Interviewer: The target is UPF0102 protein F2700_09970, from Actinomycetota, and the binder is an antibody Fv. Residues are numbered sequentially along each chain.
Target sequence: MGRANQVRGAYGEGLVAEWYEARGYTVLDRNWRHGRMGEIDLVVEREPGWVVFCEVKTRSTAAFGHPWEAIGPDKLLRMRRLALAWMADHGRSRDRVRIDAAAVLGGAIEVLHGI
Starting design, heavy chain then light chain: VH: QVQLQESGPGLVKPSETLSLTCTVSGGSISSHPWSWVRQPPGKGLEWIGYILPSGGTIYNPSLKSRLTISVDMSKSQFSLTLSSATAADTAVYYCARNYHDEEENKIDYWGQGTLVTVSS VL: DIVMTQSPLSLPVTPGEPASISCRSSQSDLLRLFFNNIAWYLQKPGQSPQLLIYLVSNRASGVPDRFSGSGSGTDFTLKISRVEAEDVGVYYCMQATSLPLTFGQGTRLEIK

Co-folded model of the target and the binder:
């Protein structure tokens, strides 16, 4: 990823974190890495016993495809495995999990809950 | 009250593109995701995919390589194309509205459906 | 894909009697951590499907209270406390817990 993409990604993730906080969520973690399995962009919680894992897709334009089109079956499976790894690492193995996808395009945010 | 109406050719030749349009009235197309669902004669329901107001799409992997869903906000319409049609694509096609929030994803309004026959 | 398996596939009932339709999801342990998003639809003869139940147990607007939904984990049930002639049709469960959205095979309810 070039420098502009890294700055865009961090800005987009910050906007999504604020989006969740405005809706009563607490940010638990950001950019959590788990070896070769990959990275979780954002971990949030609104109610005790529920943990939400959010993939953030940021674009400056739609020229390289719509942000939602980047989430396929393999990515979703990896996100589920990462979520369970995070839950185990943080002593949350008995809690419920939701996976979300957030698209950020030109500062506008759209979140798809429960993918 | 939201109403949905499918339109398009009822007969498609094999190898050609199946194309349908859904006209949304009585509500805002920009406020919800919109689905296509199909039902082969005498068989069950298969979700095809949906489009978000942003233009983002989620497709059923079984059809993804042949499938395009698009929206035209100015006409209050969304559309389906399915390339390289075969007899297996013969079905009643429904357009539908999703309600999707933090807790639920459901299909709450359905069009009347339109039969598309792929004849060989 | 999550496979939704309904039983029975054919359900003849006497008017005034109860009916029960089961729906079972093919879930791994991984998916049971997610809140289940199960809906039930009725397709009356010659009509489009209509929403009956969402989020396992909530009745859609205008649905009579003789319809109820329940379940958790991988097992879900639609009950009709007293079947009426207008309840004839094919019942589908749908899961929205994971993409793609998938329907059960349908249960045909008929008056015997």
């Amino acid at each position: 990823m070039g420098r502009a993409n890294q700055v865009r990604g961090a800005y987009g993730e910050g906007l999504v974190a604020e989006w969740y906080e405005a809706r009563g969520y607490t940010v638990l973690d950001r950019n959590w890495r788990h070896g070769r399995m990959g990275e979780i962009d954002l971990v949030v919680e609104r109610e005790p016993g529920w943990v939400v894992f959010c993939e953030v897709k940021t674009r400056s334009t739609a020229a390289f495809g719509h942000p939602w089109e980047a989430i396929g079956p393999d990515k979703l499976l990896r996100m589920r495995r990462l979520a369970l790894a995070w839950m185990a690492d943080h002593g949350r193995s008995r809690d419920r999990v939701r996976i979300d996808a957030a698209a950020v395009l030109g500062g506008a945010i759209e979140v798809l809950h429960g993918i | 009250q939201v109403q949905l109406q499918e339109s398009g050719p009822g007969l498609v030749k094999p190898s050609e593109t199946l194309s349908l349009t859904c006209t949304v009235s009585g509500g805002s197309i920009s406020s919800h995701p919109w689905s296509w669902v199909r039902q082969p004669p005498g068989k069950g329901l298969e979700w095809i995919g949906y489009i978000l107001p942003s233009g983002g799409t989620i497709y059923n992997p079984s059809l993804k390589s042949r499938l395009t869903i698009s929206v035209d906000m100015s006409k209050s319409q969304f559309s389906l194309t399915l390339s390289s049609a075969t007899a297996a694509d013969t079905a009643v096609y429904y357009c539908a509205r999703n309600y999707h929030d933090e807790e639920e994803n459901k299909i709450d309004y359905w069009g009347q459906g339109t039969l598309v026959t792929v004849s060989s | 894909d999550i496979v939704m398996t309904q039983s029975p596939l054919s359900l003849p009932v006497t008017p005034g009697e109860p009916a029960s339709i089961s729906c079972r999801s093919s879930q791994s342990d991984l998916l049971r951590l997610f809140f289940n998003n199960i809906a039930w639809y009725l397709q009356k003869p010659g009509q489009s499907p209509q929403l009956l139940i969402y989020l396992v147990s909530n009745r859609a607007s205008g649905v009579p209270d003789r319809f109820s939904g329940s379940g958790s984990g991988t097992d879900f049930t639609l009950k009709i406390s007293r079947v009426e002639a207008e309840d004839v049709g094919v019942y589908y469960c749908m899961q929205a817990t994971s993409l793609p959205l998938t329907f059960g095979q349908g249960t045909r309810l008929e008056i015997k």
Everything said here about structures and effects is computed by a structure prediction model, not measured, and real binding may differ. The first substitution is heavy-chain G55H, in CDR-H2. What does G55 do, and what does histidine change?

Designer: In the starting design, which is the first baseline, heavy-chain G55 only grazes the target's H66. The G55H design is computed to be neutral, so the baseline stays. H55 still does no more than graze H66. The likely reason is that the larger, more polar side chain finds no firm partner here, so it adds little.

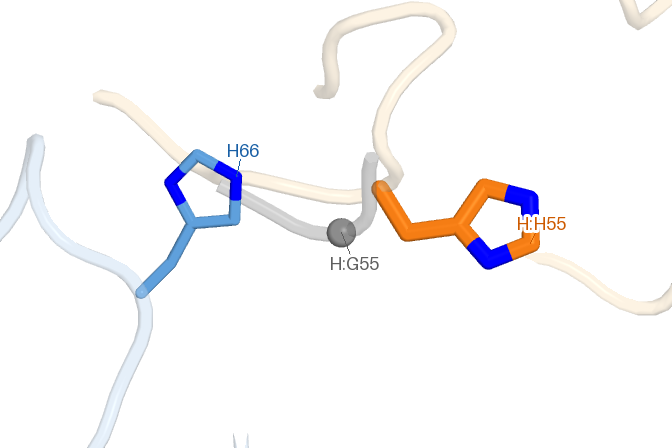
Heavy-chain G55H beside the target's H66, with the old side chain in gray, the new one in orange and the target in blue. These views use one predicted model apiece and draw its polar contacts as dashes; a bond that most other predictions lack is treated as absent in the text.

Interviewer: Next is light-chain S98A, in CDR-L3. What is at stake at that position?

Designer: A hydrogen bond. Light-chain S98 makes one to the target's R80, and alanine cannot replace it. Even so, the design comes out level with the baseline by the score, and the baseline is kept. A98 lies loosely near R80 and I115. The lost bond probably contributes little to the computed ranking, perhaps because a small side chain is still easily accommodated.

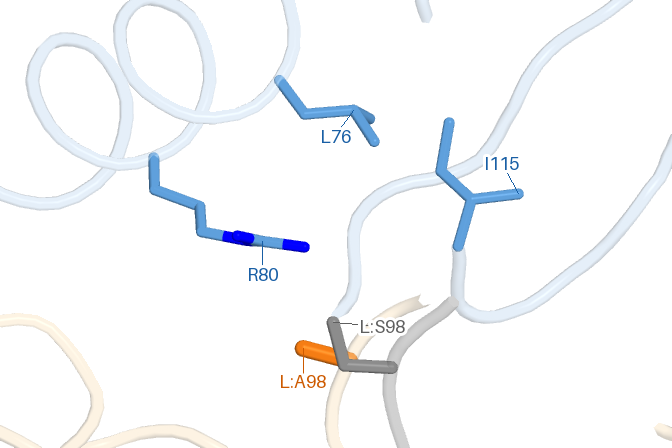
Light-chain S98A, shown with the target's L76, R80 and I115.

Interviewer: Back to CDR-H2 for heavy-chain S54Y. What does the serine hold?

Designer: Heavy-chain S54 hydrogen-bonds to two target residues, H66 and E110. With tyrosine there, the design is inferior by the score and is not carried forward. Y54 lies against E110 and hydrogen-bonds to it through its own backbone, but the bond to H66 is gone. A plausible reading is that tyrosine is too bulky for a spot where a small polar side chain fits.

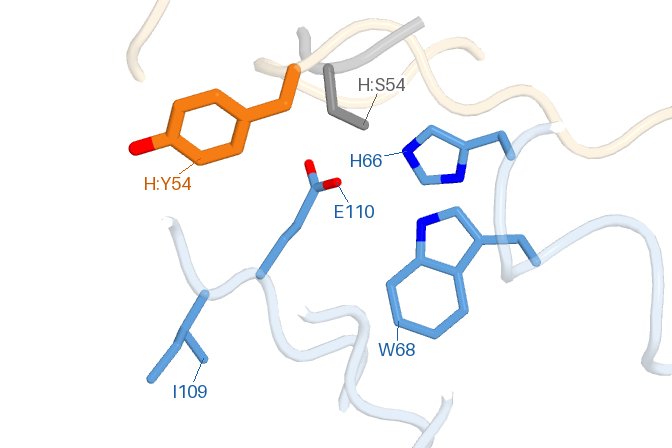
Heavy-chain S54Y, with the target's H66, W68, I109 and E110 drawn.

Interviewer: Then light-chain L33D, in CDR-L1. What surrounds the leucine?

Designer: Greasy neighbors: light-chain L33 rests against the target's L84 and V97. The L33D design is computed to be unfavorable, and the baseline is unchanged. The model does not place D33 with enough confidence to read any contacts from it. The natural inference is that a negative charge is poorly suited to a nonpolar patch that leucine fills well.

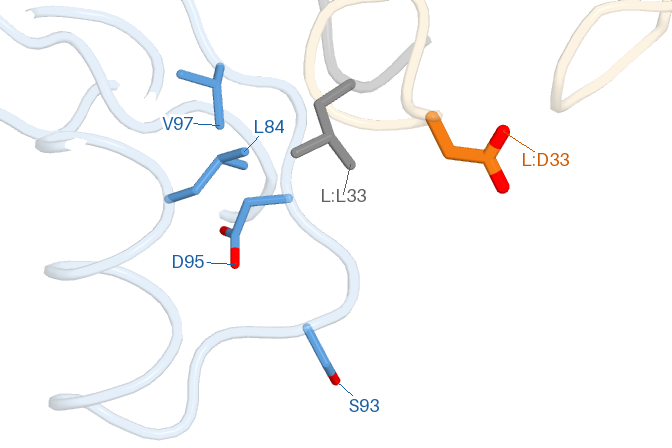
Light-chain L33D, with the target's L84, S93, D95 and V97 drawn.

Interviewer: What about light-chain A96S, in CDR-L3?

Designer: Light-chain A96 sits at the margin, just brushing the target's G114. Swapping in serine is computed to be neutral, and the baseline stays put. S96 brushes G114 in the same way, while nearby S98 picks up a hydrogen bond to the backbone of I115. Alanine and serine are close in size, which probably explains why so little changes at this edge.

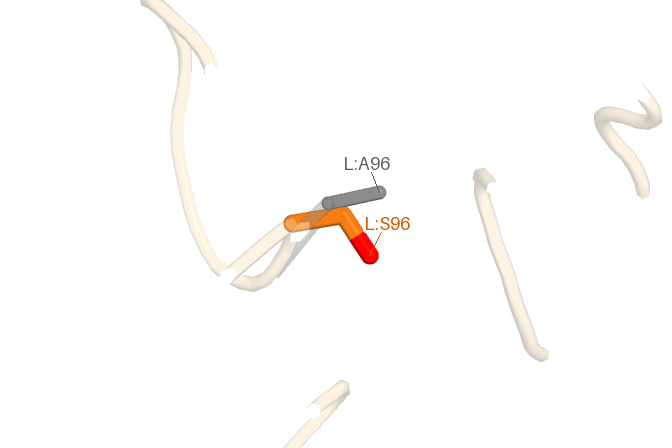
Light-chain A96S, where no target residue is close enough to be drawn.

Interviewer: Light-chain F35V returns to CDR-L1. What does the phenylalanine touch?

Designer: Nothing steadily; light-chain F35 has no lasting contact with the target. The F35V design is superior by the score, so it becomes the new baseline. V35 now rests against the target's W50 and R96. Next to it, L33 gains contacts with M87 and S93, while F34 gives up its contact with R80. Valine is still nonpolar but smaller, and may simply fit better beside W50.

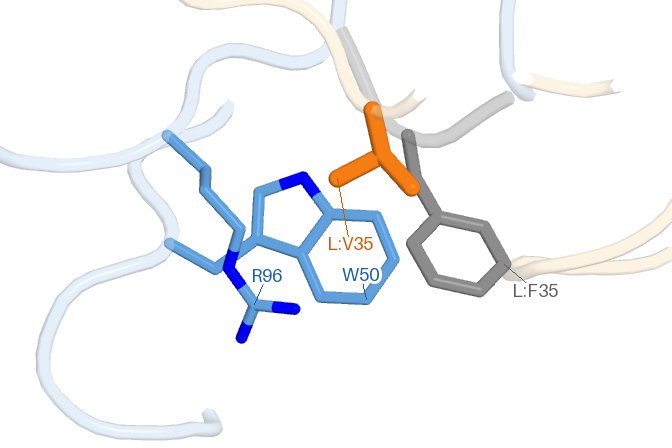
Light-chain F35V, shown with the target's W50 and R96.

Interviewer: With V35 in place, the next substitution is heavy-chain G56K, in CDR-H2. What is the glycine's role?

Designer: A slight one by contact: heavy-chain G56 only skims the target's H66 and W68. Yet G56K is computed to be strongly unfavorable, and the baseline with V35 remains. K56 does gain a contact, lying against H66, while heavy-chain E102 loses its contact with R98. The new contact clearly does not pay for the change. Perhaps a long, charged side chain is hard to fit where glycine leaves room.

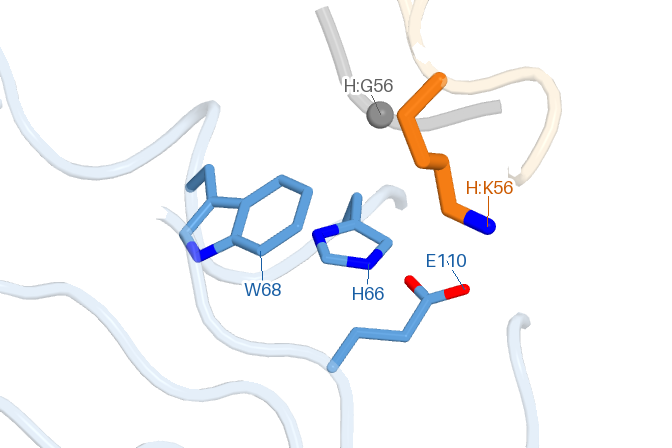
Heavy-chain G56K, with the target's H66, W68 and E110 drawn.

Interviewer: On to CDR-H3 and heavy-chain H100T. What does the histidine do?

Designer: Two things: heavy-chain H100 packs against the target's L112 and hydrogen-bonds to the backbone of H113. Threonine keeps neither in full, yet the design ranks about even with the baseline, which is retained. T100 only skims L112. So the histidine's contacts do not look essential in the model, and a smaller side chain that is still polar seems to be tolerated.

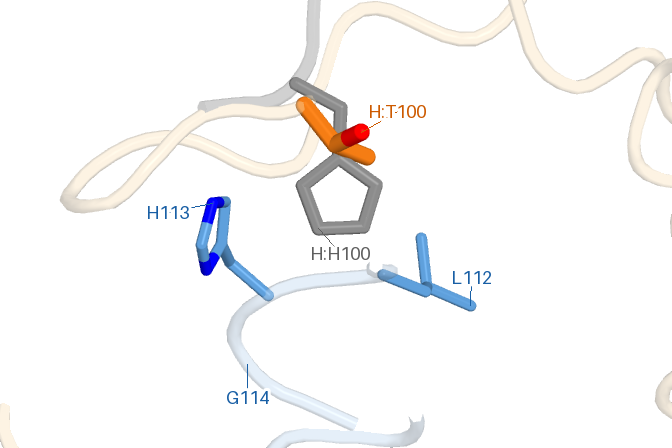
Heavy-chain H100T, with the target's L112, H113 and G114 drawn.

Interviewer: Light-chain F34G removes a whole side chain from CDR-L1. What was it touching?

Designer: In the current baseline, light-chain F34 lies against the target's V97 and I99. Replacing it with glycine is strongly unfavorable by the score, so F34 stays. The model gives no dependable placement for G34. Glycine has no side chain to cover those two nonpolar residues, which is the likeliest cause of the drop.

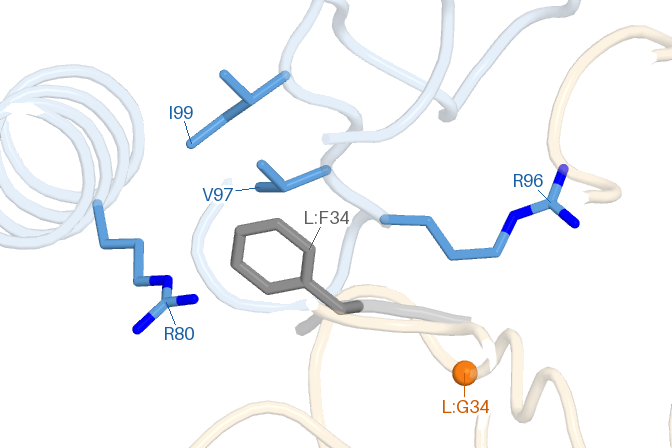
Light-chain F34G, with the variant laid onto the earlier design's pose and the target's R80, R96, V97 and I99 drawn.

Interviewer: And light-chain L99K, in CDR-L3?

Designer: Light-chain L99 packs against the target's I115, one nonpolar side chain on another. The L99K design is far inferior by the score, and the baseline holds. K99 is left without a position the model trusts. Lysine's positive charge is probably a poor match for I115, much as aspartate seems to be for the greasy surroundings of light-chain position 33.

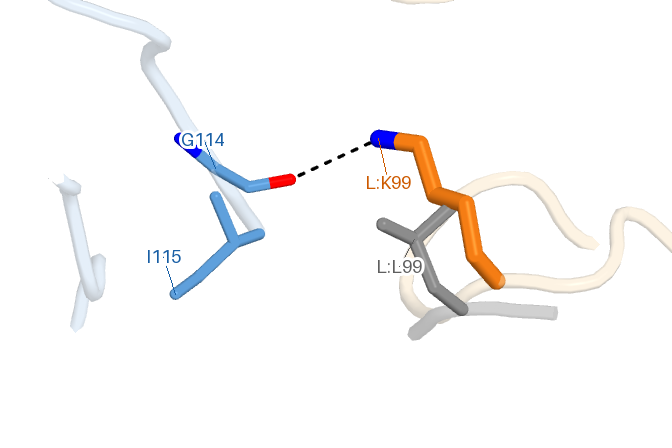
Light-chain L99K, shown with the target's G114 and I115.

Interviewer: Heavy-chain G56R puts a different side chain at a position already discussed. Does arginine behave like lysine?

Designer: The starting point is the same: G56 skims H66 and W68. The G56R design is computed to be unfavorable, though by a smaller margin than G56K, and glycine is kept. R56 packs against both H66 and W68, and in the light chain L30 reaches L77 and F34 reaches R98. The contacts alone would suggest a gain, so they do not explain the result. Both variants replace glycine with something long and positively charged, and either feature could be the problem.

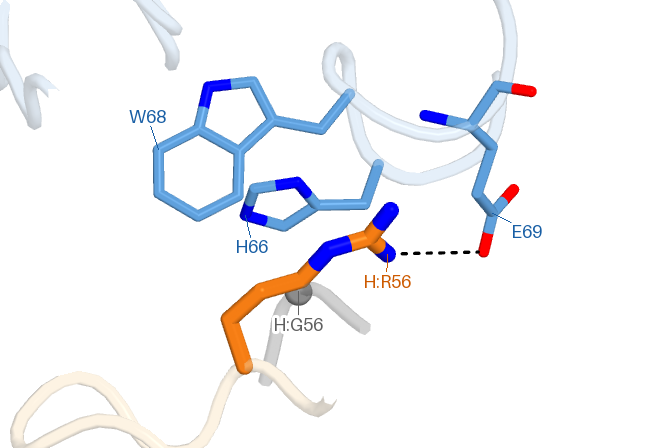
Heavy-chain G56R, with the target's H66, W68 and E69 drawn.

Interviewer: Heavy-chain E102Q, in CDR-H3, changes little in size. What does the glutamate contribute?

Designer: Heavy-chain E102 forms a salt bridge with the target's R46 and also packs against R98 and H113. The glutamine design is inferior by the score, and E102 remains in the baseline. Q102 merely grazes R46. Elsewhere, heavy-chain S54 gains a hydrogen bond from its backbone to E110, and light-chain L30 loses its contact with R81. Since glutamine is nearly the same size but uncharged, the lost salt bridge is the likely reason.

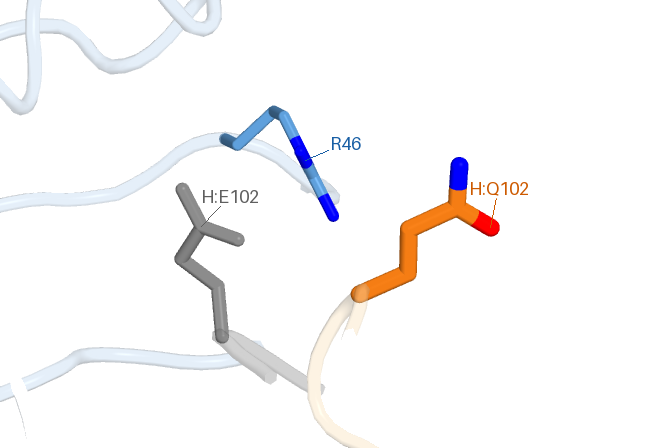
Heavy-chain E102Q, with the old binder laid onto the new pose and the target's R46 drawn.

Interviewer: One residue along is heavy-chain E103I. Is this glutamate in a similar setting?

Designer: No, its surroundings differ. Heavy-chain E103 packs against the target's W50 but sits close to E47, which carries the same negative charge. The E103I design is computed to be favorable and becomes the new baseline, now carrying light-chain V35 and heavy-chain I103. I103 keeps the contact with W50. Isoleucine has no charge to be repelled by E47, and its nonpolar side chain suits the tryptophan, which probably accounts for the gain.

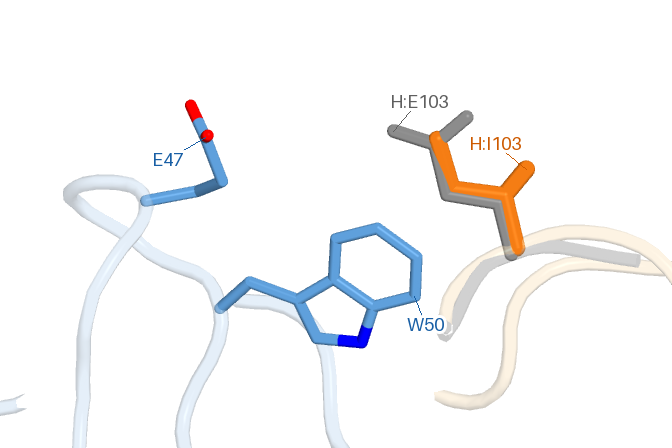
Heavy-chain E103I, shown with the target's E47 and W50.

Interviewer: On that baseline, heavy-chain E102F puts an aromatic ring where the salt bridge was. How does it fare?

Designer: E102 still pairs with R46 and packs against R98 and H113 before the change. Phenylalanine there is strongly unfavorable by the score, and the glutamate is retained. The model does not settle on a reliable position for F102. Like glutamine, phenylalanine cannot offer R46 a negative charge, and it is bulkier and nonpolar as well, which may explain the larger fall.

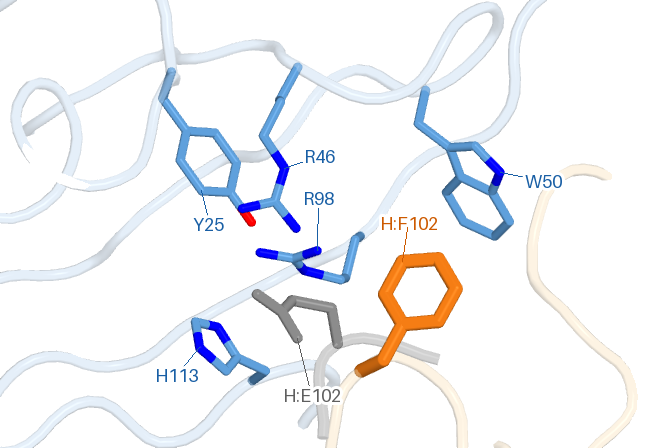
Heavy-chain E102F, with the target's Y25, R46, W50, R98 and H113 drawn.

Interviewer: Heavy-chain H100L revisits the histidine. It touches a leucine, so what happens when it becomes one?

Designer: H100 again packs against L112 and hydrogen-bonds to the backbone of H113. The H100L design is far inferior by the score, and the baseline is unchanged. No trustworthy placement emerges for L100. Threonine also loses that hydrogen bond without a penalty, so the missing bond cannot be the whole story. One possibility is that this spot disfavors a fully nonpolar side chain.

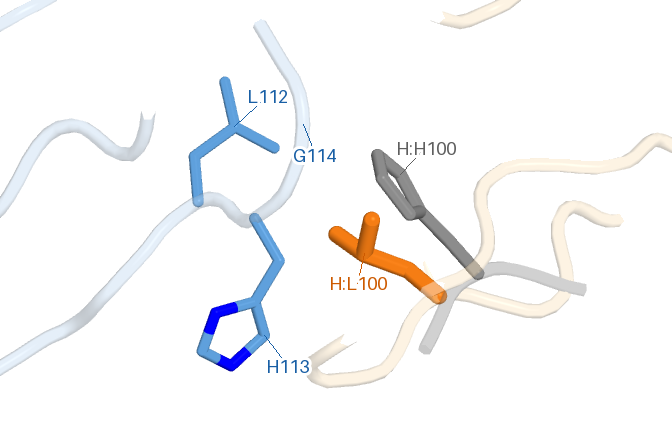
Heavy-chain H100L, with the target's L112, H113 and G114 drawn.

Interviewer: Light-chain R32G, in CDR-L1, is next. How much does the arginine touch?

Designer: Very little: light-chain R32 just grazes the target's L84. Still, the glycine design is computed to be strongly unfavorable, and R32 stays. G32 has no steady contact, and neighboring L30 loses its contacts with R81 and L84. R32's own contact is too slight to explain so large a drop. Glycine is unusually flexible, so it may loosen the loop that holds L30 in place.

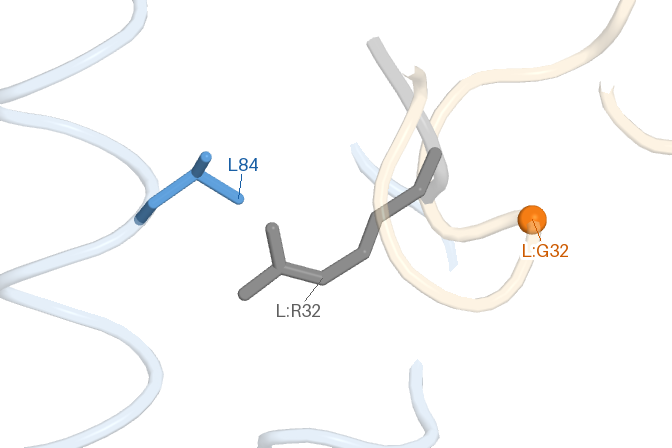
Light-chain R32G, shown with the target's L84.

Interviewer: Which design stands at the end, and how does it compare with the start?

Designer: The best is the starting design with light-chain F35V + heavy-chain E103I. It is far superior to the start by the score, and its predicted interface is held with moderate confidence.
Final design, heavy chain then light chain: VH: QVQLQESGPGLVKPSETLSLTCTVSGGSISSHPWSWVRQPPGKGLEWIGYILPSGGTIYNPSLKSRLTISVDMSKSQFSLTLSSATAADTAVYYCARNYHDEIENKIDYWGQGTLVTVSS VL: DIVMTQSPLSLPVTPGEPASISCRSSQSDLLRLFVNNIAWYLQKPGQSPQLLIYLVSNRASGVPDRFSGSGSGTDFTLKISRVEAEDVGVYYCMQATSLPLTFGQGTRLEIK

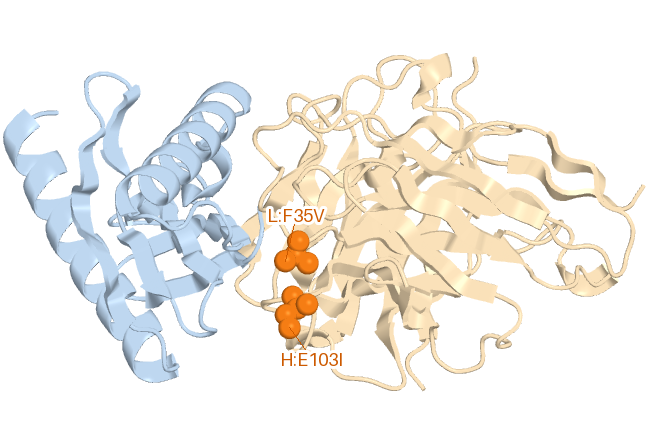
The whole final complex, with the target in pale blue, the binder in pale orange and the side chains that differ from the start as orange spheres.

Interviewer: So what does this target want from a binder?

Designer: The predictions favor a nonpolar light-chain CDR-L1. L33 covers L84, M87 and V97, F34 covers V97 and I99, and V35 sits against W50 and R96. A charge at 33 or a bare glycine at 34 is best avoided, and so is glycine at 32, although the contacts there do not show why. In CDR-L3, position 99 wants a nonpolar side chain against I115, while 96 and 98 tolerate small changes.

In heavy-chain CDR-H3, position 102 favors a negative charge to pair with R46, since neither an uncharged polar residue nor an aromatic one replaces it. Right beside it, 103 favors a nonpolar side chain against W50, away from the like charge of E47. Position 100 accepts histidine or threonine but not leucine.

In CDR-H2, the predictions favor a small polar residue at 54, near E110, and glycine at 56, where lysine and arginine both lose despite touching more of the target. Position 55 seems indifferent. Heavy-chain L52 and I58 also pack against W68, but no substitution tests them, so their importance is only suggested by their contacts.

The broader lesson is to match charge and polarity to the immediate neighbors. An added contact is not in itself a predicted gain.